Nanobody substitutions against a DUF433 domain-containing protein

Target, a DUF433 domain-containing protein from Cyanophyceae: MSQAVVNIGSLITTSPDLQSGRPIIAGTGTSVRRIVTLYKQGDSADKIVADKPYLTLAQVHAALAYYYANQQIIDQDLEAEATEYERLASQLS

Starting nanobody: QWQLVESGGGLVQAGGSLRLSCTASGFTNIIWGMGWYRQTAGNEREWVAFIHLDGSTKYADSVEGRFTISRDNAKNTVYLQMNSLKPEDTAVYYCAAITDDDVTGQEKIYWGQGTPVTVSS

The two are predicted to dock like this:
């Protein structure tokens, strides 16, 4: 079936029941934070979709746009994730 | 304990058809997508087709127009109808299920055991 015009804002959603309320790509388990991490590592949107074929280019770009609209909050979350990763890595031999 | 059980593989002549199925059970997280990958000896797994929880589908270029993925929500089962099979479609086909994951927000992909498909020329 042909689809109606997609509301870009609806591609990103939050729910307290999903990933502690972190923004995710709607209908998936992929967080905005994850997309931003890959993007900052140098992956293009095209490469992200190639590696994650269950995502669309529109979804990846919506996540990046969401990030740039909410940079301070997302950057704080990324810093918290890096700190937690270091804590867990020190617990694993 | 989670399971992904594939069936429907086998030997078929070029131009023939096969229908693969995969039933998911025992998952504690919501499965938001299921699909199929395939692998030949000595190569990386190649994505084939995917169906999301909302019913939308996506296909690899090499199979679009020949393969159709569908889902029976009541049985938690996805199907891959493979028509106009070619010798290059010969591979082990793996069912994949994708859930949201843990505190890091990374998705997690679960794999079935694989079902072999051989397309003879």
């Amino acid at each position: 079936m042909s689809q109606a015009v997609v509301n870009i804002g609806s591609l990103i959603t939050t729910s307290p029941d999903l990933q502690s309320g972190r923004p995710i790509i709607a209908g998936t388990g992929t967080s905005v934070r994850r997309i931003v991490t890959l993007y900052k590592q140098g992956d293009s949107a095209d490469k992200i979709v190639a590696d994650k074929p269950y995502l669309t280019l529109a979804q990846v770009h919506a996540a990046l746009a969401y990030y740039y609209a909410n940079q301070q909050i997302i950057d704080q979350d990324l810093e918290a994730e890096a700190t937690e990763y270091e804590r867990l890595a020190s617990q694993l031999s | 304990q989670w399971q992904l059980v594939e069936s429907g593989g086998g030997l078929v002549q070029a131009g023939g058809s096969l229908r693969l199925s995969c039933t998911a059970s025992g998952f504690t997280n919501i499965i938001w997508g299921m699909g199929w990958y395939r692998q030949t000896a000595g190569n990386e797994r190649e994505w084939v087709a995917f169906i999301h929880l909302d019913g939308s589908t996506k296909y690899a270029d090499s199979v679009e127009g020949r393969f159709t993925i569908s889902r029976d929500n009541a049985k938690n089962t996805v199907y891959l109808q493979m028509n106009s099979l070619k010798p290059e479609d010969t591979a082990v086909y793996y069912c994949a299920a994708i859930t949201d994951d843990d505190v890091t927000g990374q998705e997690k992909i679960y794999w079935g055991q694989g079902t072999p498909v051989t397309v003879s020329s």

The site on the target consists mainly of three loops, Asp17 to Ser20, Gly27 to Ser31 and Lys52 to Thr56, with Arg33, Arg34 and Glu81 in helices. At the start, binder residues Trp32, Phe50 and Ile98 gather around target Tyr54, and framework Trp47 lies against target Pro53. All structures and binding effects here come from computed models of the complex, not from measurement. Each mutant is compared with the parent sequence, meaning the best design up to that point.

With I98L and T104W in CDR3, predicted binding is essentially unchanged. Leucine meets target Tyr54 as isoleucine does. Thr104 only grazes target Arg33 and Glu81, whereas Trp104 makes a backbone hydrogen bond to Arg33 and lies across target Glu81, Glu84, Tyr85 and Leu88. The contacts do not explain why this extra surface brings no gain, and neither substitution is kept.

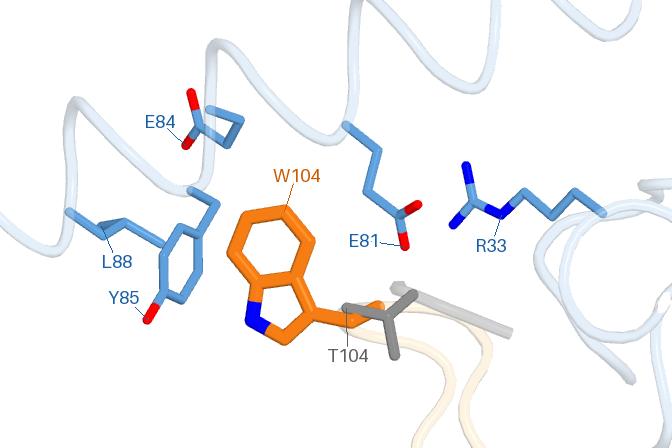
T104W beside target Arg33, Glu81, Glu84, Tyr85 and Leu88, with the old side chain gray, the new one orange and target residues blue. Only one of the repeated predictions is pictured each time, with dashes for its possible hydrogen bonds; only those that persist from model to model count as bonds in the text.

The CDR3 mutant V103A with G105M is predicted to bind about as well as the parent sequence, which stays. Neither valine nor alanine at 103 holds a steady contact, and Met105, like the glycine, only brushes the target near Gln19. Binder Ile30 gains a contact with target Leu18, without net benefit.

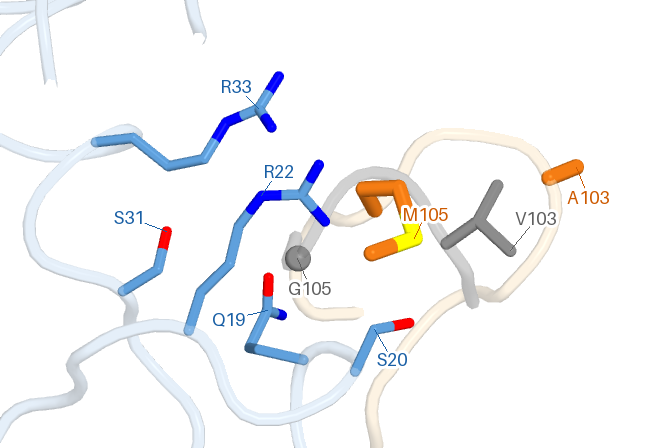
G105M and V103A near target Gln19, Arg22 and Arg33.

H52F in CDR2 and I98Y in CDR3 together improve predicted binding, and both are carried forward. Binder His52 has no stable partner, but Phe52 reaches target Gly27, Thr28 and Tyr54, while Tyr98 retains the Tyr54 contact. Binder Ile30 and Asp100 also settle against target Leu18. A fuller aromatic enclosure of target Tyr54 is a plausible cause, though neither substitution can be credited alone.

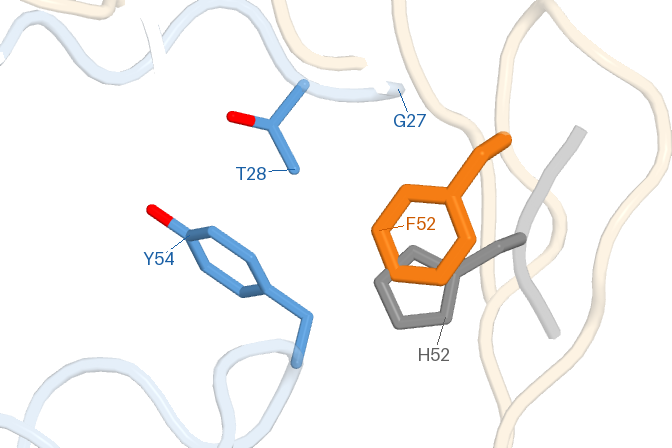
H52F with target Gly27, Thr28 and Tyr54.

Framework K58Y combined with CDR3 D100N is predicted to bind more weakly and is dropped. Lys58 hydrogen-bonds to the backbone of target Pro53 and Leu55 and touches Tyr54; tyrosine keeps none of this. Asp100 rests on target Leu18 and Gln19 and hydrogen-bonds to Gln19, whereas asparagine bonds to the target Gly29 backbone instead. Either loss could be responsible.

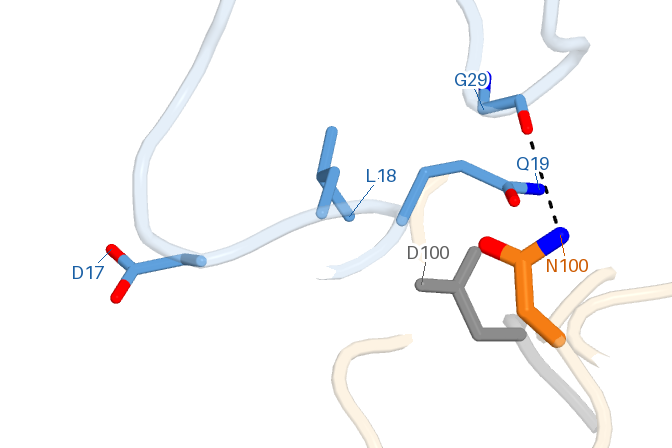
D100N among target Asp17, Leu18, Gln19 and Gly29.

E107L, in CDR3, greatly reduces predicted binding and is rejected. Glu107 forms a salt bridge with target Lys52 and hydrogen bonds with target Thr30 and Tyr54. Leucine can do neither, and the mutant cannot be placed reliably on the target, which suggests that this polar network anchors the loop.

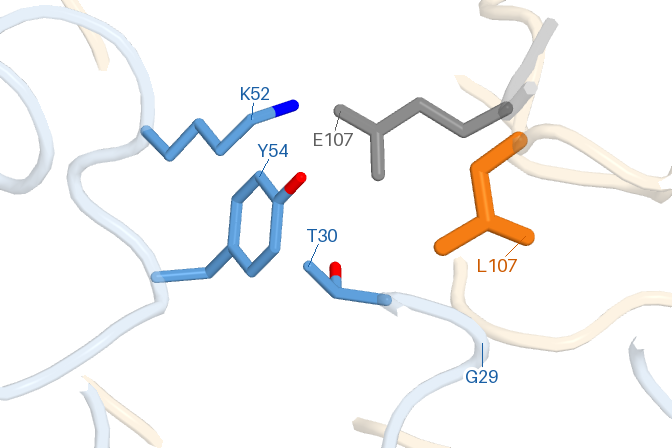
E107L laid onto the parent pose, with target Thr30, Lys52 and Tyr54.

W32T in CDR1 with Q106Y in CDR3 gives a far poorer predicted binder, so the parent sequence stands. Trp32 spans target Leu18, Thr28, Gly29 and Tyr54, and Gln106 leans on target Arg34. The mutant has no dependable binding mode. Threonine is probably too small to bridge the target loops, but Tyr106 may also contribute.

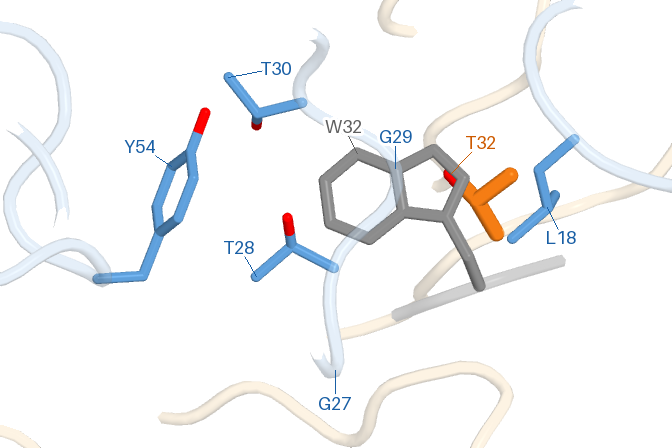
W32T with target Leu18, Thr28, Gly29 and Tyr54.

F52Y with Y98D is predicted to destabilize the complex severely and is discarded. Both parent rings touch target Tyr54, and the mutant's position is too uncertain to assign new contacts. Aspartate may put an unwelcome charge in the aromatic cluster, or the added hydroxyl at binder position 52 may crowd target Gly27 and Thr28.

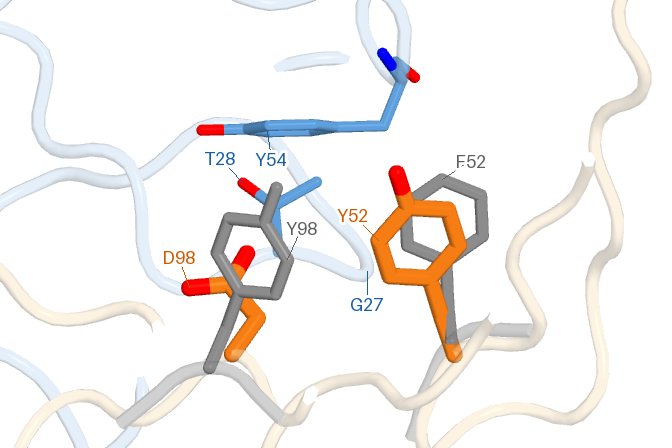
F52Y and Y98D laid onto the parent pose, with target Gly27, Thr28 and Tyr54.

For D54N in CDR2 with D100A in CDR3, predicted binding is reduced, and neither is retained. Binder residue 54 only skims target Gly27 in either form. Ala100 still touches target Gln19 but gives up the hydrogen bonds to it and the contact with target Leu18, the likelier source of the loss. New contacts from binder Asp102 to the target Gln19 backbone and from binder Glu107 to target Thr30 do not compensate.

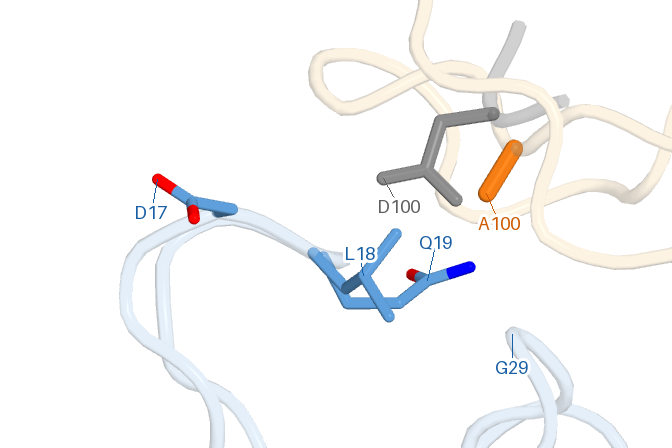
D100A beside target Leu18 and Gln19.

The single mutant W32Y is predicted to bind much more weakly and is set aside. Tyrosine is aromatic, yet no trustworthy complex emerges. The larger, fused rings of tryptophan may be needed to reach from target Leu18 across Thr28 and Gly29 to Tyr54.

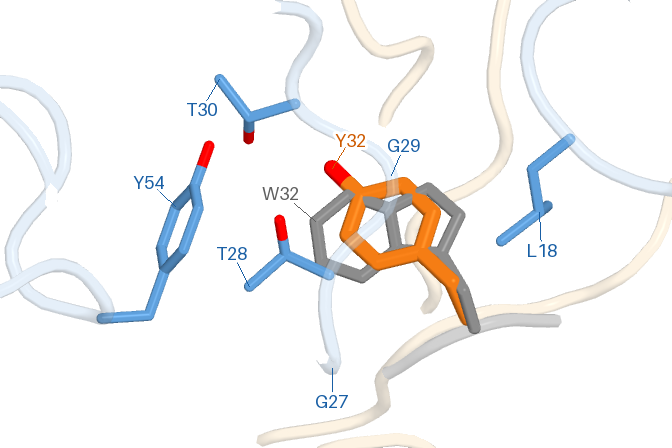
W32Y among target Leu18, Thr28, Gly29 and Tyr54.

W32N sharply reduces predicted binding, so Trp32 stays. The small polar amide offers little to replace the ring's contacts with the target loops, and the binder's placement is again unresolved. Together with the threonine and tyrosine mutants, this points to a need for a broad, largely nonpolar surface.

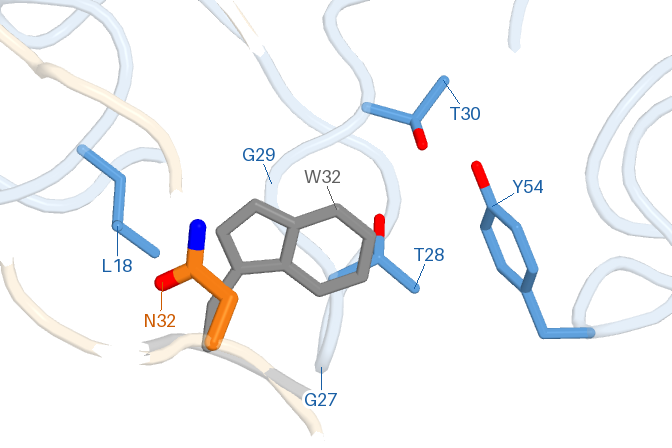
W32N laid onto the parent pose, with target Leu18, Thr28, Gly29 and Tyr54.

D100Y with Q106D, both in CDR3, makes a poorer predicted binder and is not adopted. Tyr100 remains against target Leu18 and Gln19 but lacks the aspartate's hydrogen bonds. Asp106 adds a salt bridge to target Arg34, and binder Glu107 gains packing against target Lys52 and Tyr54. The lost bonds to target Gln19 may outweigh these gains, consistent with the asparagine and alanine mutants at 100.

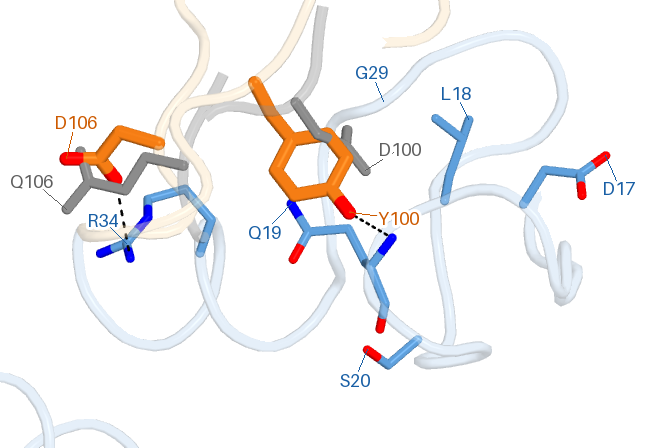
D100Y and Q106D with target Leu18, Gln19 and Arg34.

Q106T leaves predicted binding about the same, and the parent sequence is retained. Threonine sits against target Arg34 as glutamine does, so a shorter neutral side chain appears to be tolerated without adding anything.

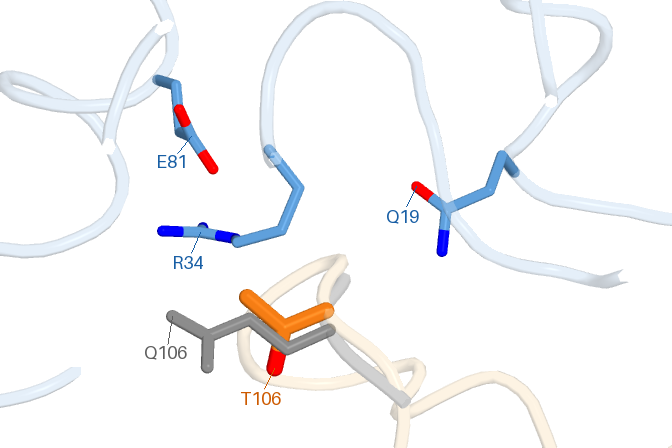
Q106T near target Gln19, Arg34 and Glu81.

Q106D alone is predicted to bind more tightly and becomes the parent sequence. Aspartate keeps the contact with target Arg34 and adds a salt bridge, although binder Ile30 loses touch with target Leu18. Since neutral glutamine and threonine perform alike, charge pairing is the likely benefit. The result also implicates D100Y in the earlier double mutant's decline.

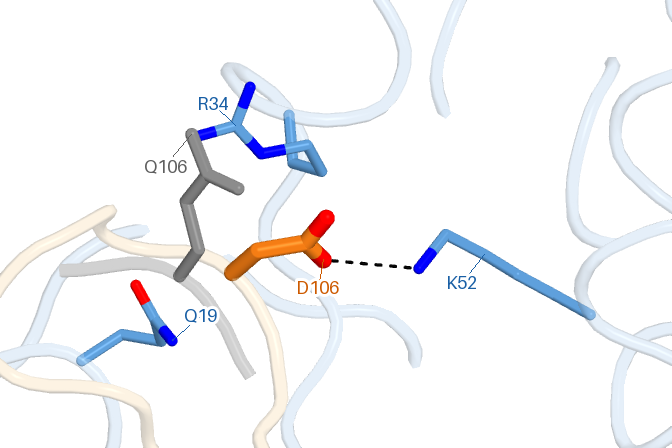
Q106D with target Gln19, Arg34 and Lys52.

D102K and V103E, in CDR3, are together predicted to stabilize the complex, and both join the parent sequence. Neither old residue has a steady partner, while both new ones make backbone hydrogen bonds to target Arg33. The binder Gly105 backbone also bonds to target Ser31. In exchange, binder Phe52 leaves target Gly27, and Asp100 loses its bond to the target Gln19 side chain. Because the gains involve the binder's main chain, a better-seated loop is a likelier explanation than direct pairing of the new charges.

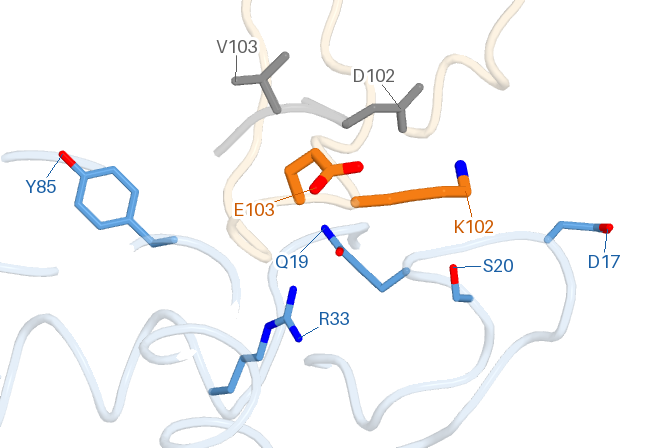
D102K and V103E near target Gln19, Arg33 and Tyr85.

With K102S and G105E, predicted binding is greatly reduced, and the pair is dropped. The backbone bonds from Lys102 and Glu103 to target Arg33 disappear, as do those from Gly105 to target Gln19 and Ser31. Bonds regained by binder Asp100 and Glu107 do not offset this. Methionine at 105 is tolerated in the earlier mutant, before these backbone bonds exist, so any need for glycine probably belongs to this loop arrangement; Ser102 may share the blame.

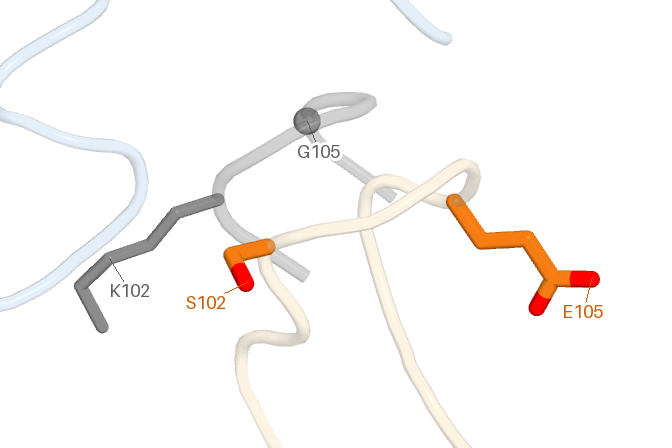
G105E and K102S, with the parent binder laid onto the mutant's pose.

D101S, in CDR3, is predicted to bind far more weakly and is not kept. Asp101 only brushes target Gln19, and serine has no stable contact, so direct interactions hardly explain the effect. However, binder Glu103 loses its backbone bond to target Arg33, and Gly105 loses bonds to target Gln19 and the Ser31 backbone, even as Asp100 regains one to Gln19. Asp101 may therefore hold the loop in shape.

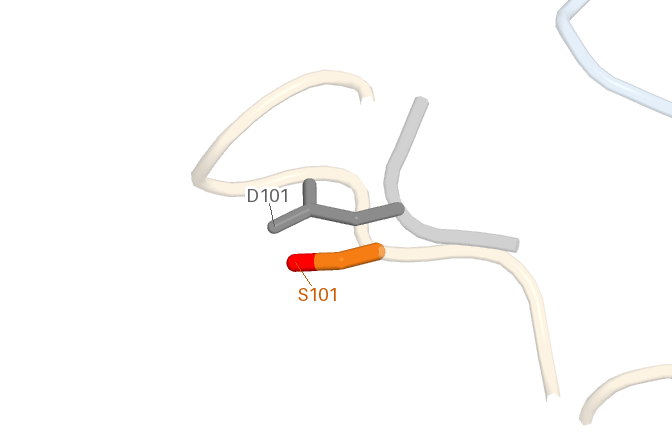
Close-up of D101S in the binder.

The best design overall carries H52F, I98Y, D102K, V103E and Q106D. It is a far better predicted binder than the start, with a confidently modelled interface.

Final nanobody: QWQLVESGGGLVQAGGSLRLSCTASGFTNIIWGMGWYRQTAGNEREWVAFIFLDGSTKYADSVEGRFTISRDNAKNTVYLQMNSLKPEDTAVYYCAAYTDDKETGDEKIYWGQGTPVTVSS

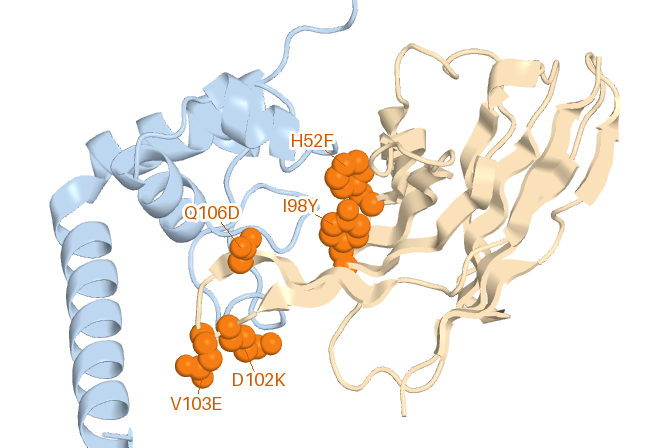
The final complex, with the target pale blue, the binder pale orange and side chains that differ from the start as orange spheres.

The predictions favor a binder that surrounds target Tyr54 with aromatic residues: Trp32, Phe50, Phe52 and Tyr98, with Trp47 on neighboring target Pro53. Around this core they favor matched polar groups, namely Lys58 for the backbone of target Pro53 and Leu55, Asp100 for target Gln19, Asp106 for target Arg34 and Lys52, and Glu107 for target Lys52 and Tyr54. They also favor a CDR3 whose backbone bonds to target Gln19, Ser31 and Arg33, as it does with binder Asp101, Lys102, Glu103 and Gly105. They argue against shrinking Trp32, removing the carboxylates at 100, 101 or 107, and probably placing charge in the aromatic cluster. Extra bulk at 104 shows no predicted benefit, and a loop residue with little target contact is not necessarily free to change.